# Designing a minibinder against a STAS/SEC14 domain-containing protein

The target is a STAS/SEC14 domain-containing protein from Alphaproteobacteria.

Target sequence: MPIRWTFDRSTRLVTATATGPVGIDDFNGYLREVAAEGCVGYQTIFSFQAAGVELGLKEIAALSQQAKDRVRDDVSDGRIALIAASDAEREMGAYFMQRMGTQRPCQIFDSMEEARAWLGLPPDPPTASRD

Starting binder: SLIEEMFEVYKEVRNAKDDKEKDKKSKKVIKLIEKWAKENGMKFLSKEVKKVKDDKKAAREFINRFMLVLAILGFIFNL

Computed backbone of the complex, before any changes:
């Protein structure tokens, strides 16, 4: 699937990875699956492992509105952490943060470790051994 | 807007019939990205554009990555 994701109810976390190219059906599927699991409003770590998108700007706007329509007023509107691969991508994120609002706080990080710390999650257990 | 133009020309890149047209359209996208970076003072993005604009393969890879990141940010920030 172009958007793979997992969830953890104990931390109210969604972890999603976009593996492009990503089209309208992929986004719609992701949104439906998250809603079906009761994870709307969870904190989210989003990362990009591949490249390409098969969406126009109008489709992106419609998807954004659909996602907003699914968000309920609750105490658990989770933050969104993006994992950037470069300083250029961090600049892109800063552009949007400076010029546009979001219903959910959003920040961009270089690593999973920084993202998890910002979300208040415990550090990952060491998964990489000395191997 | 420049962002709107980027998406429209990128669609032309994806739909190009051969490598010659794909490279021509990719060059156009690169110019739009460079203009956007300059207008908004994005020094790191400008440096990345300079690294790739004369290498057809690197430019295509950069554009694909750039457009994906731009789409996700647009989705999150309700572009």
């Amino acid at each position: 699937m172009p958007i793979r994701w997992t969830f953890d109810r104990s931390t109210r976390l969604v972890t999603a990875t976009a593996t492009g190219p990503v089209g309208i059906d992929d986004f719609n599927g992701y949104l439906r699956e998250v809603a079906a699991e009761g994870c709307v409003g969870y904190q989210t770590i989003f990362s990009f492992q591949a490249a390409g998108v098969e969406l126009g700007l109008k489709e992106i706007a419609a998807l954004s509105q659909q996602a907003k329509d699914r968000v309920r007023d609750d105490v658990s509107d989770g933050r969104i952490a993006l994992i950037a691969a470069s300083d250029a991508e961090r600049e892109m994120g800063a552009y949007f943060m400076q010029r546009m609002g979001t219903q959910r706080p959003c920040q961009i990080f270089d690593s999973m470790e920084e993202a998890r710390a910002w979300l208040g999650l415990p550090p990952d257990p060491p998964t990489a051994s000395r191997d | 807007s420049l962002i709107e133009e980027m998406f429209e020309v990128y669609k032309e890149v994806r739909n190009a019939k051969d490598d010659k047209e794909k490279d021509k359209k990719s060059k156009k996208v690169i110019k739009l990205i460079e203009k956007w970076a300059k207008e908004n003072g994005m020094k790191f993005l400008s440096k990345e554009v300079k690294k790739v604009k004369d290498d057809k393969k690197a430019a295509r890879e950069f554009i694909n990555r750039f457009m994906l990141v731009l789409a996700i940010l647009g989705f999150i920030f309700n572009l």

All structures and binding effects here are computed predictions that would still need testing at the bench.

## The first and last binder helices

The first design is E4V+F7W, in helix 1. Binder E4 rests on target L57, and F7 on target G56, L57 and I60. This variant is predicted to bind less favorably than the starting binder, which stays the current lead. Both new residues still touch L57, while W7 trades target G56 for V53. The larger ring may fit poorly, though the valine could also contribute.

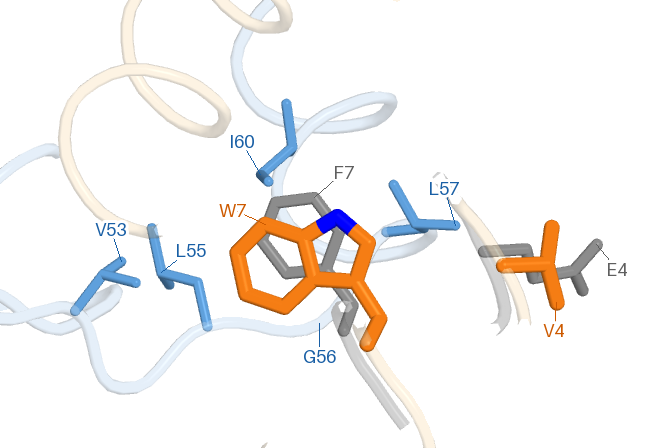
E4V+F7W near target V53, G56, L57 and I60, with old side chains gray, new ones orange and target residues blue. These views use one predicted model apiece and draw its polar contacts as dashes; only those that persist from model to model count as bonds in the text.

A71V+F75K changes helix 4, where A71 touches target V53 and I60, and F75 lies against target F27, L63, S64 and A67. The predicted interaction weakens. The binder shifts, with V71 meeting target L55 and L63, and K75 keeping F27 and hydrogen-bonding to target N28. A charge probably suits this largely nonpolar patch poorly.

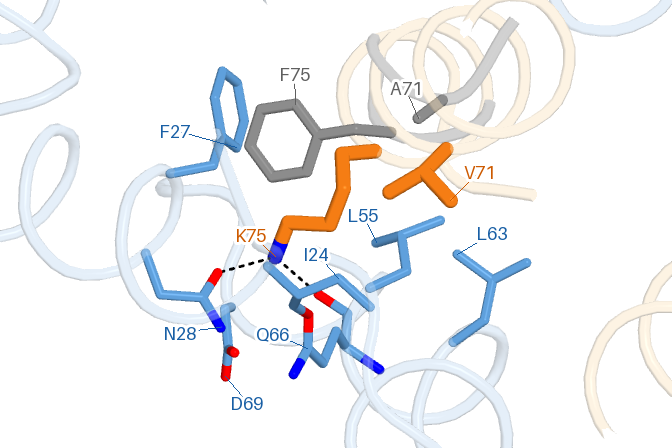
A71V+F75K with target F27, N28, L55 and L63.

Next is R65K+M67I. Binder R65 forms a salt bridge with target E89 and a hydrogen bond to the target F48 backbone, while M67 grazes target V53. Predicted binding is reduced. K65 keeps the salt bridge but loses F48, and I67 remains peripheral, suggesting that arginine supplies more than charge.

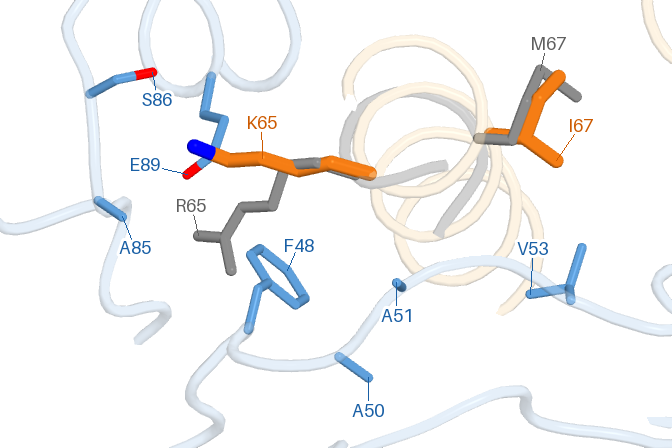
R65K+M67I with target F48, V53 and E89.

M67F alone puts a ring at that marginal contact with target V53. Assessed computationally, it underperforms the current lead. F67 finds no stable partner, and binder Y10 and R14 lose V53, so the added bulk may disturb nearby contacts.

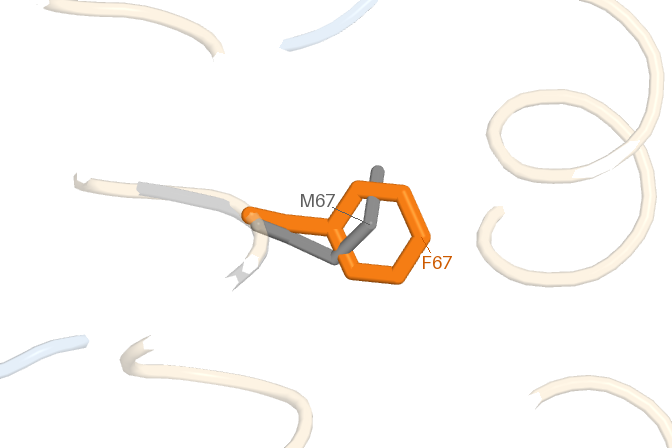
M67F, with the old binder overlaid on the new pose.

## The binder's central loop and C-terminal end

In M42R+L79W, the old loop residue M42 touches target E91 and Y95, and terminal L79 touches target L57, F96 and M100. With both replacements made, the binder is expected to grip far more loosely than the current lead. R42 loses Y95, and the pose changes, placing W79 against target Y30, L31, T44 and R104. Either replacement could be disrupting the nonpolar packing.

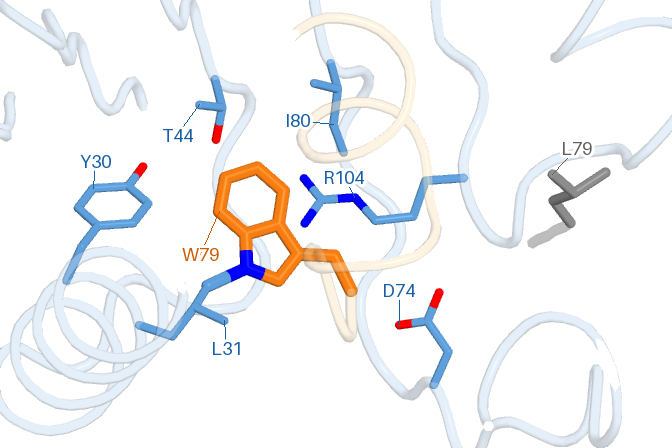
L79W near target Y30, L31, T44 and R104, with the old binder overlaid on the new pose.

M42L+F77I pairs the same loop position with F77, which contacts target F96, M97, M100, T102 and C106. This variant is predicted to bind more favorably, and it becomes the current lead. L42 retains target E91 and Y95. I77 keeps M100 and T102 and adds a backbone hydrogen bond with target Q103. A smaller side chain may let the helix end settle better, though neither replacement is tested alone.

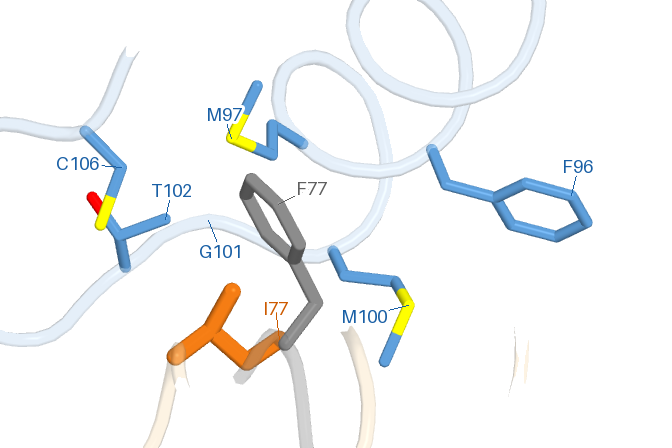
F77I with target F96, M97, M100 and T102.

G74I+N78L replaces two residues that hydrogen-bond to target S64, the glycine through its backbone. N78 also touches target K68. The modelled interaction strengthens, and both replacements carry forward. I74 reaches target L57, I60 and F96, while L78 meets target A61. Added nonpolar contact plausibly outweighs the lost hydrogen bonds, and removing glycine may steady the helix.

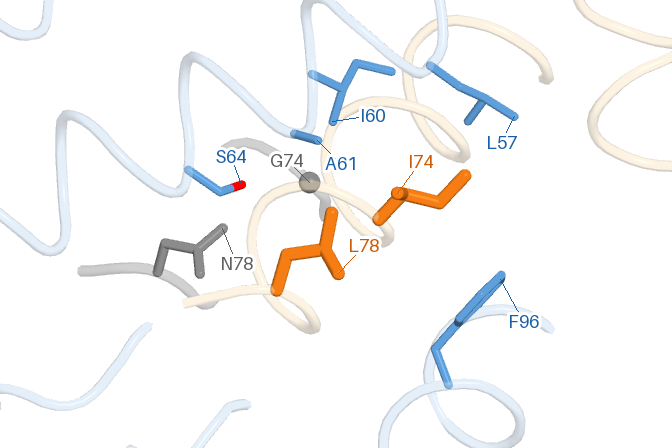
G74I+N78L near target L57, I60, A61 and F96, with the old binder overlaid on the new pose.

## The nonpolar face and its edges

I3F enlarges a helix 1 residue that leans on target L57. Predicted binding drops sharply. F3 contacts target F96 instead, while binder E4 loses L57, and Y10 and R14 lose contacts with target V53. The ring may pull helix 1 out of position.

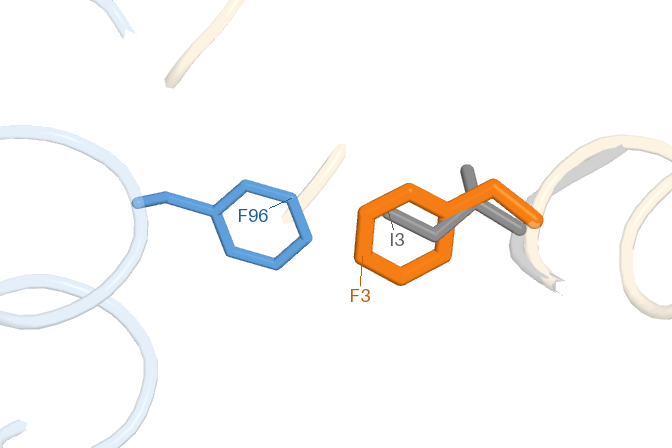
I3F beside target F96, with the old binder overlaid on the new pose.

L42M+L68M restores methionine beside target E91 and Y95 and replaces L68, which touches target V22, F48, A50 and V53. In the calculations it performs about like the current lead, and is not kept. M42 has the same partners, and M68 keeps F48 and A50 while reaching target A18, A51 and G52. Both sites seem to accept either nonpolar residue.

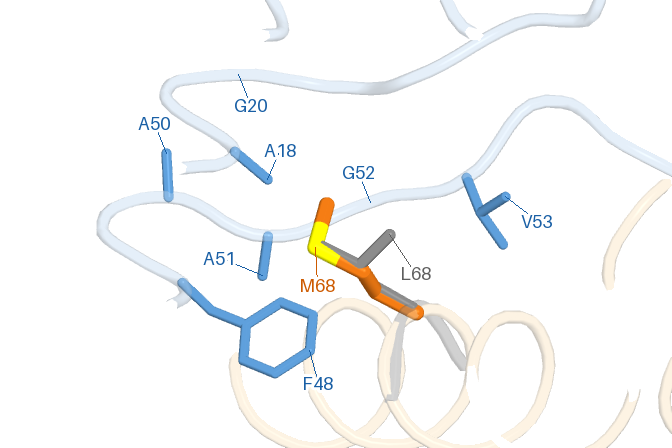
L68M with target A18, F48, A50, A51 and G52.

In G41V+F75L, loop residue G41 only brushes target E91, whereas F75 contacts target F27, L31, L63, S64 and A67. After these replacements, the expected grip is much looser. V41 stays marginal, and L75 retains only F27 and L63, also losing a backbone hydrogen bond to S64. Leucine probably underfills the site, although the loop may also need glycine's flexibility.

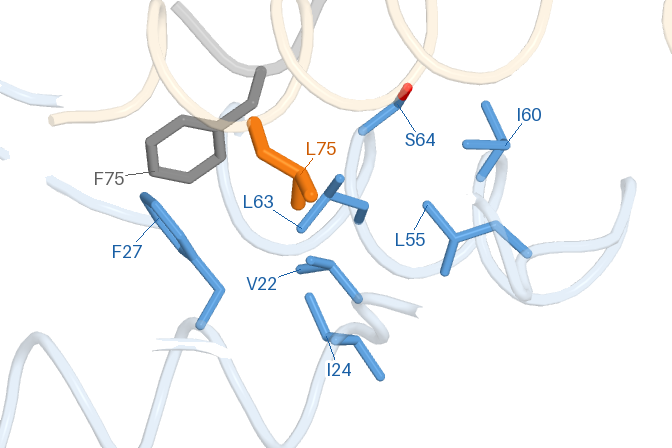
F75L with target F27, L63 and S64.

E48D+L79S alters two lightly engaged residues, E48 near target A88 and L79 near target S64, A67, K68 and I80. This variant is predicted to bind about as favorably as the current lead, which is retained. D48 skims target S86 and A88, and S79 rests on S64. Neither original side chain appears to contribute much in this pose.

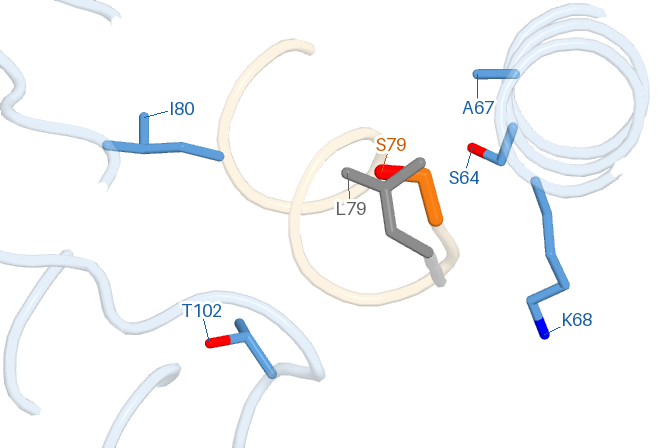
L79S with target S64, A67, K68 and I80.

K43D+F66G replaces K43, whose backbone hydrogen-bonds to target E91, and F66, which sits against target M92. The predicted interaction is greatly weakened. D43 keeps the bond, but G66 hardly reaches M92. Lost packing and a floppier helix are plausible causes, as is repulsion between D43 and target E91.

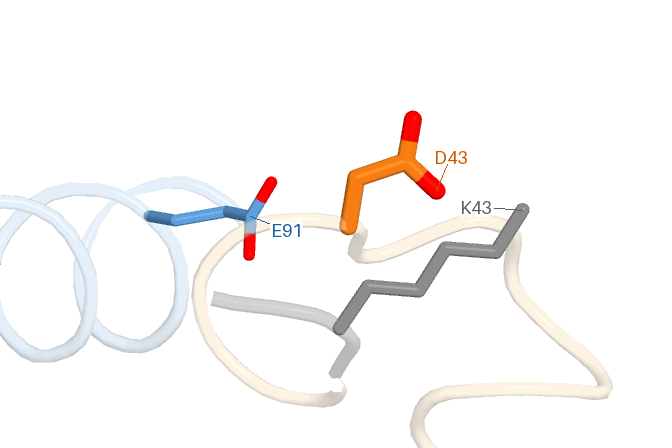
K43D beside target E91.

## Around target L57 and E91

K11D reverses the charge of a helix 1 residue with no consistent target contact. Predicted binding improves, making this the current lead. D11 touches target L57 and hydrogen-bonds to its backbone, while binder L2 gains target F96 and F7 gains target L55 and G56. L57 lies at the start of a target helix, where exposed backbone NH groups would likely welcome a carboxylate.

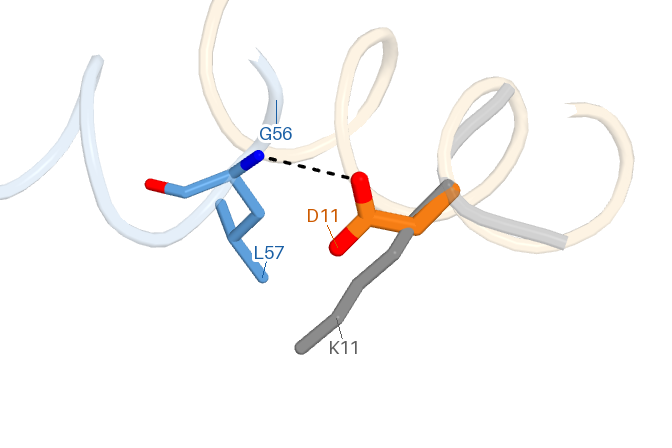
K11D near target G56 and L57, with the old binder overlaid on the new pose.

L42M+L45V revisits the loop contact with target E91 and Y95 and shortens L45, which touches target A88 and M92 and bonds to E91 through its backbone. Assessed computationally, it falls short of the current lead. Both positions keep their partners, so those contacts offer no explanation. Since methionine was tolerated earlier, valine's poorer fit in a helix is a reasonable suspect.

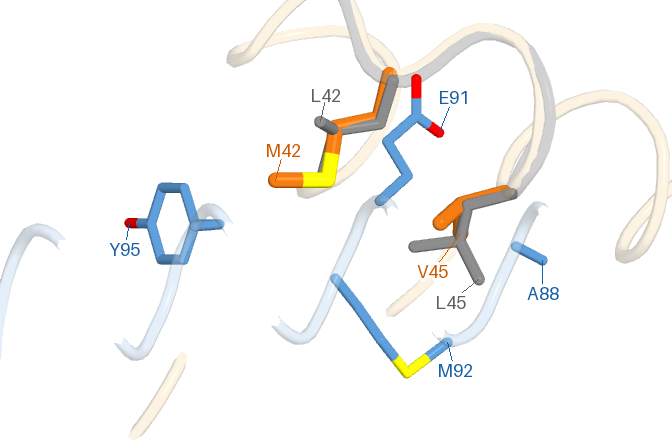
L42M+L45V with target A88, E91, M92 and Y95.

F44Y adds a hydroxyl to a helix 3 ring lying against target D87, A88 and E91. Once it is added, the binder is predicted to hold the target far more loosely. Y44 keeps the same contacts, including a backbone bond to E91, although helix 1 loses some packing. The local contacts do not explain the drop, but partly burying the hydroxyl may be costly.

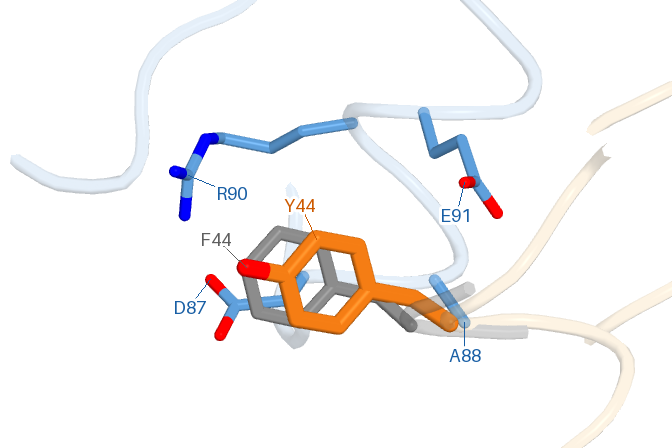
F44Y with target D87, A88, R90 and E91.

In E8K+N64D, the original E8 touches target L57, and N64 contacts target G52 and V53, hydrogen-bonding to the latter's backbone. The modelled interaction weakens. K8 has no lasting contact, and D64 touches V53 without the bond. Aspartate cannot donate a hydrogen bond as asparagine's amide can, which may account for part of the loss.

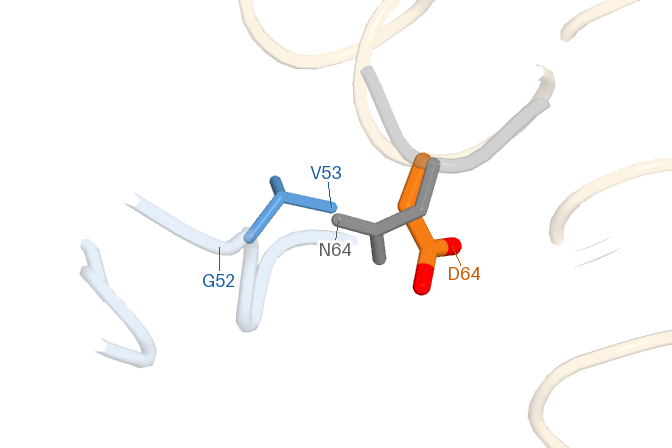
N64D with target G52 and V53.

## Helix 4 and its neighbors

L42V+I74S shrinks L42, against target E91 and Y95, and I74, which now touches target L63. In the calculations, this design underperforms the current lead. V42 loses E91, and S74 only skims target I60, L63 and M100. Either position, or both, probably needs more nonpolar reach.

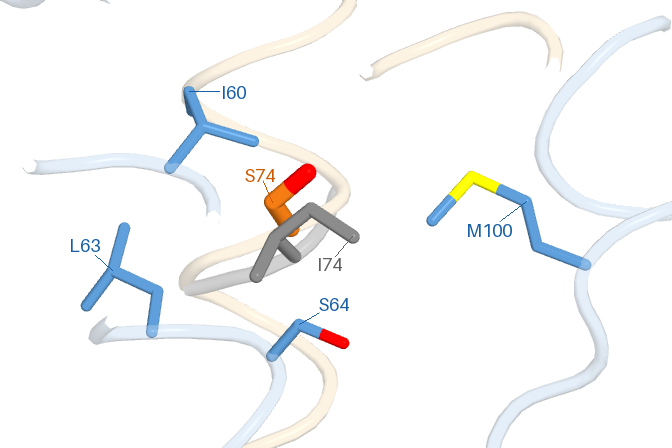
I74S with target I60, L63 and M100.

Y10R+L73I replaces Y10, on target V53, and L73, among target F96, M97 and M100. With these replacements, the expected grip is much weaker. R10 makes only glancing contact with target V53 and L55, and I73 exchanges M100 for target G93. Both the lost aromatic packing and the altered branching could contribute.

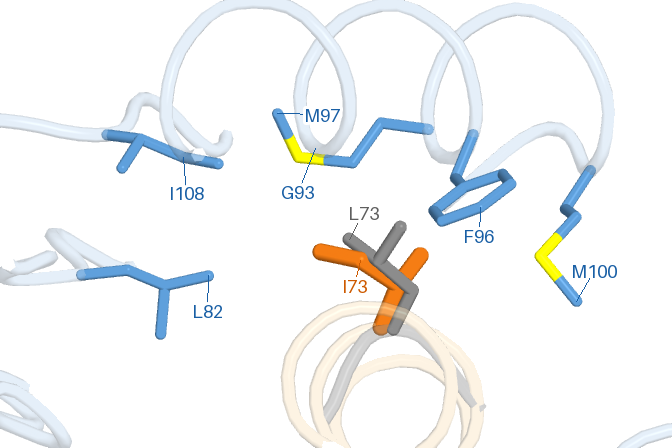
L73I with target G93, F96, M97 and M100.

In R65K+L78I, the arginine being replaced bonds to the backbones of target F48, Q49 and A51 and pairs with target E89. L78 contacts target L31, Q66 and A67, and its backbone bonds to target R70. Predicted binding falls steeply. The binder repositions, K65 keeps the salt bridge without the backbone bonds, and I78 moves to target A61 and S64. This again suggests that lysine cannot replace arginine's hydrogen bonding, though R65K is never tested alone.

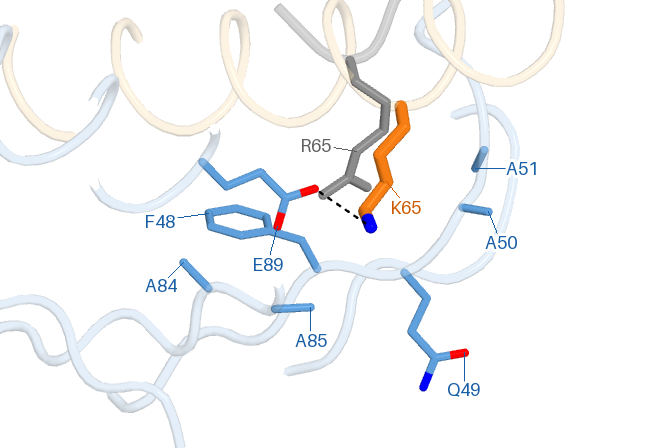
R65K with target F48, Q49, A51 and E89.

## The whole interface

The best design carries K11D+M42L+G74I+F77I+N78L. It is predicted to bind far better than the starting binder, with a confidently modelled interface.

Final binder: SLIEEMFEVYDEVRNAKDDKEKDKKSKKVIKLIEKWAKENGLKFLSKEVKKVKDDKKAAREFINRFMLVLAILIFIILL

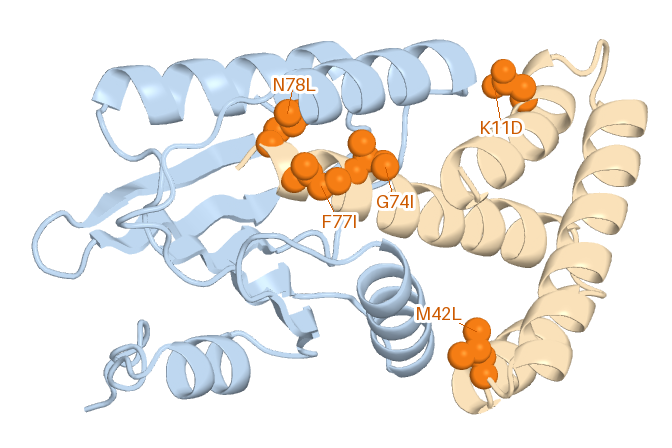
The final complex, with the target pale blue, the binder pale orange and the replaced side chains as orange spheres.

The predictions favor a largely nonpolar helix 4 laid against target F27, F48, L63, M92, F96 and M100. On the binder, that means phenylalanine at 66 and 75, leucine at 73 and 78, and isoleucine at 74 and 77. These preferences come from paired replacements, so individual credit is uncertain. Binder V69, L70, I72 and I76 also line this face but were never varied.

Around that core, the predictions favor polar groups that meet the target backbone: aspartate at binder position 11 for target L57, asparagine at 64 for target V53, and arginine at 65 for target F48, Q49 and A51, with a salt bridge to target E89. Near target E91 and Y95, they favor leucine or methionine at binder position 42, phenylalanine at 44 and leucine at 45. Binder positions 48, 68 and 79 allow some variation.

The clearest things to avoid are phenylalanine at binder positions 3 and 67 and tyrosine at 44, each of which lowers predicted binding alone. The paired designs also argue against lysine at 65, charges at 10, 42 or 75, and trimming the side chains at 66, 74 or 75.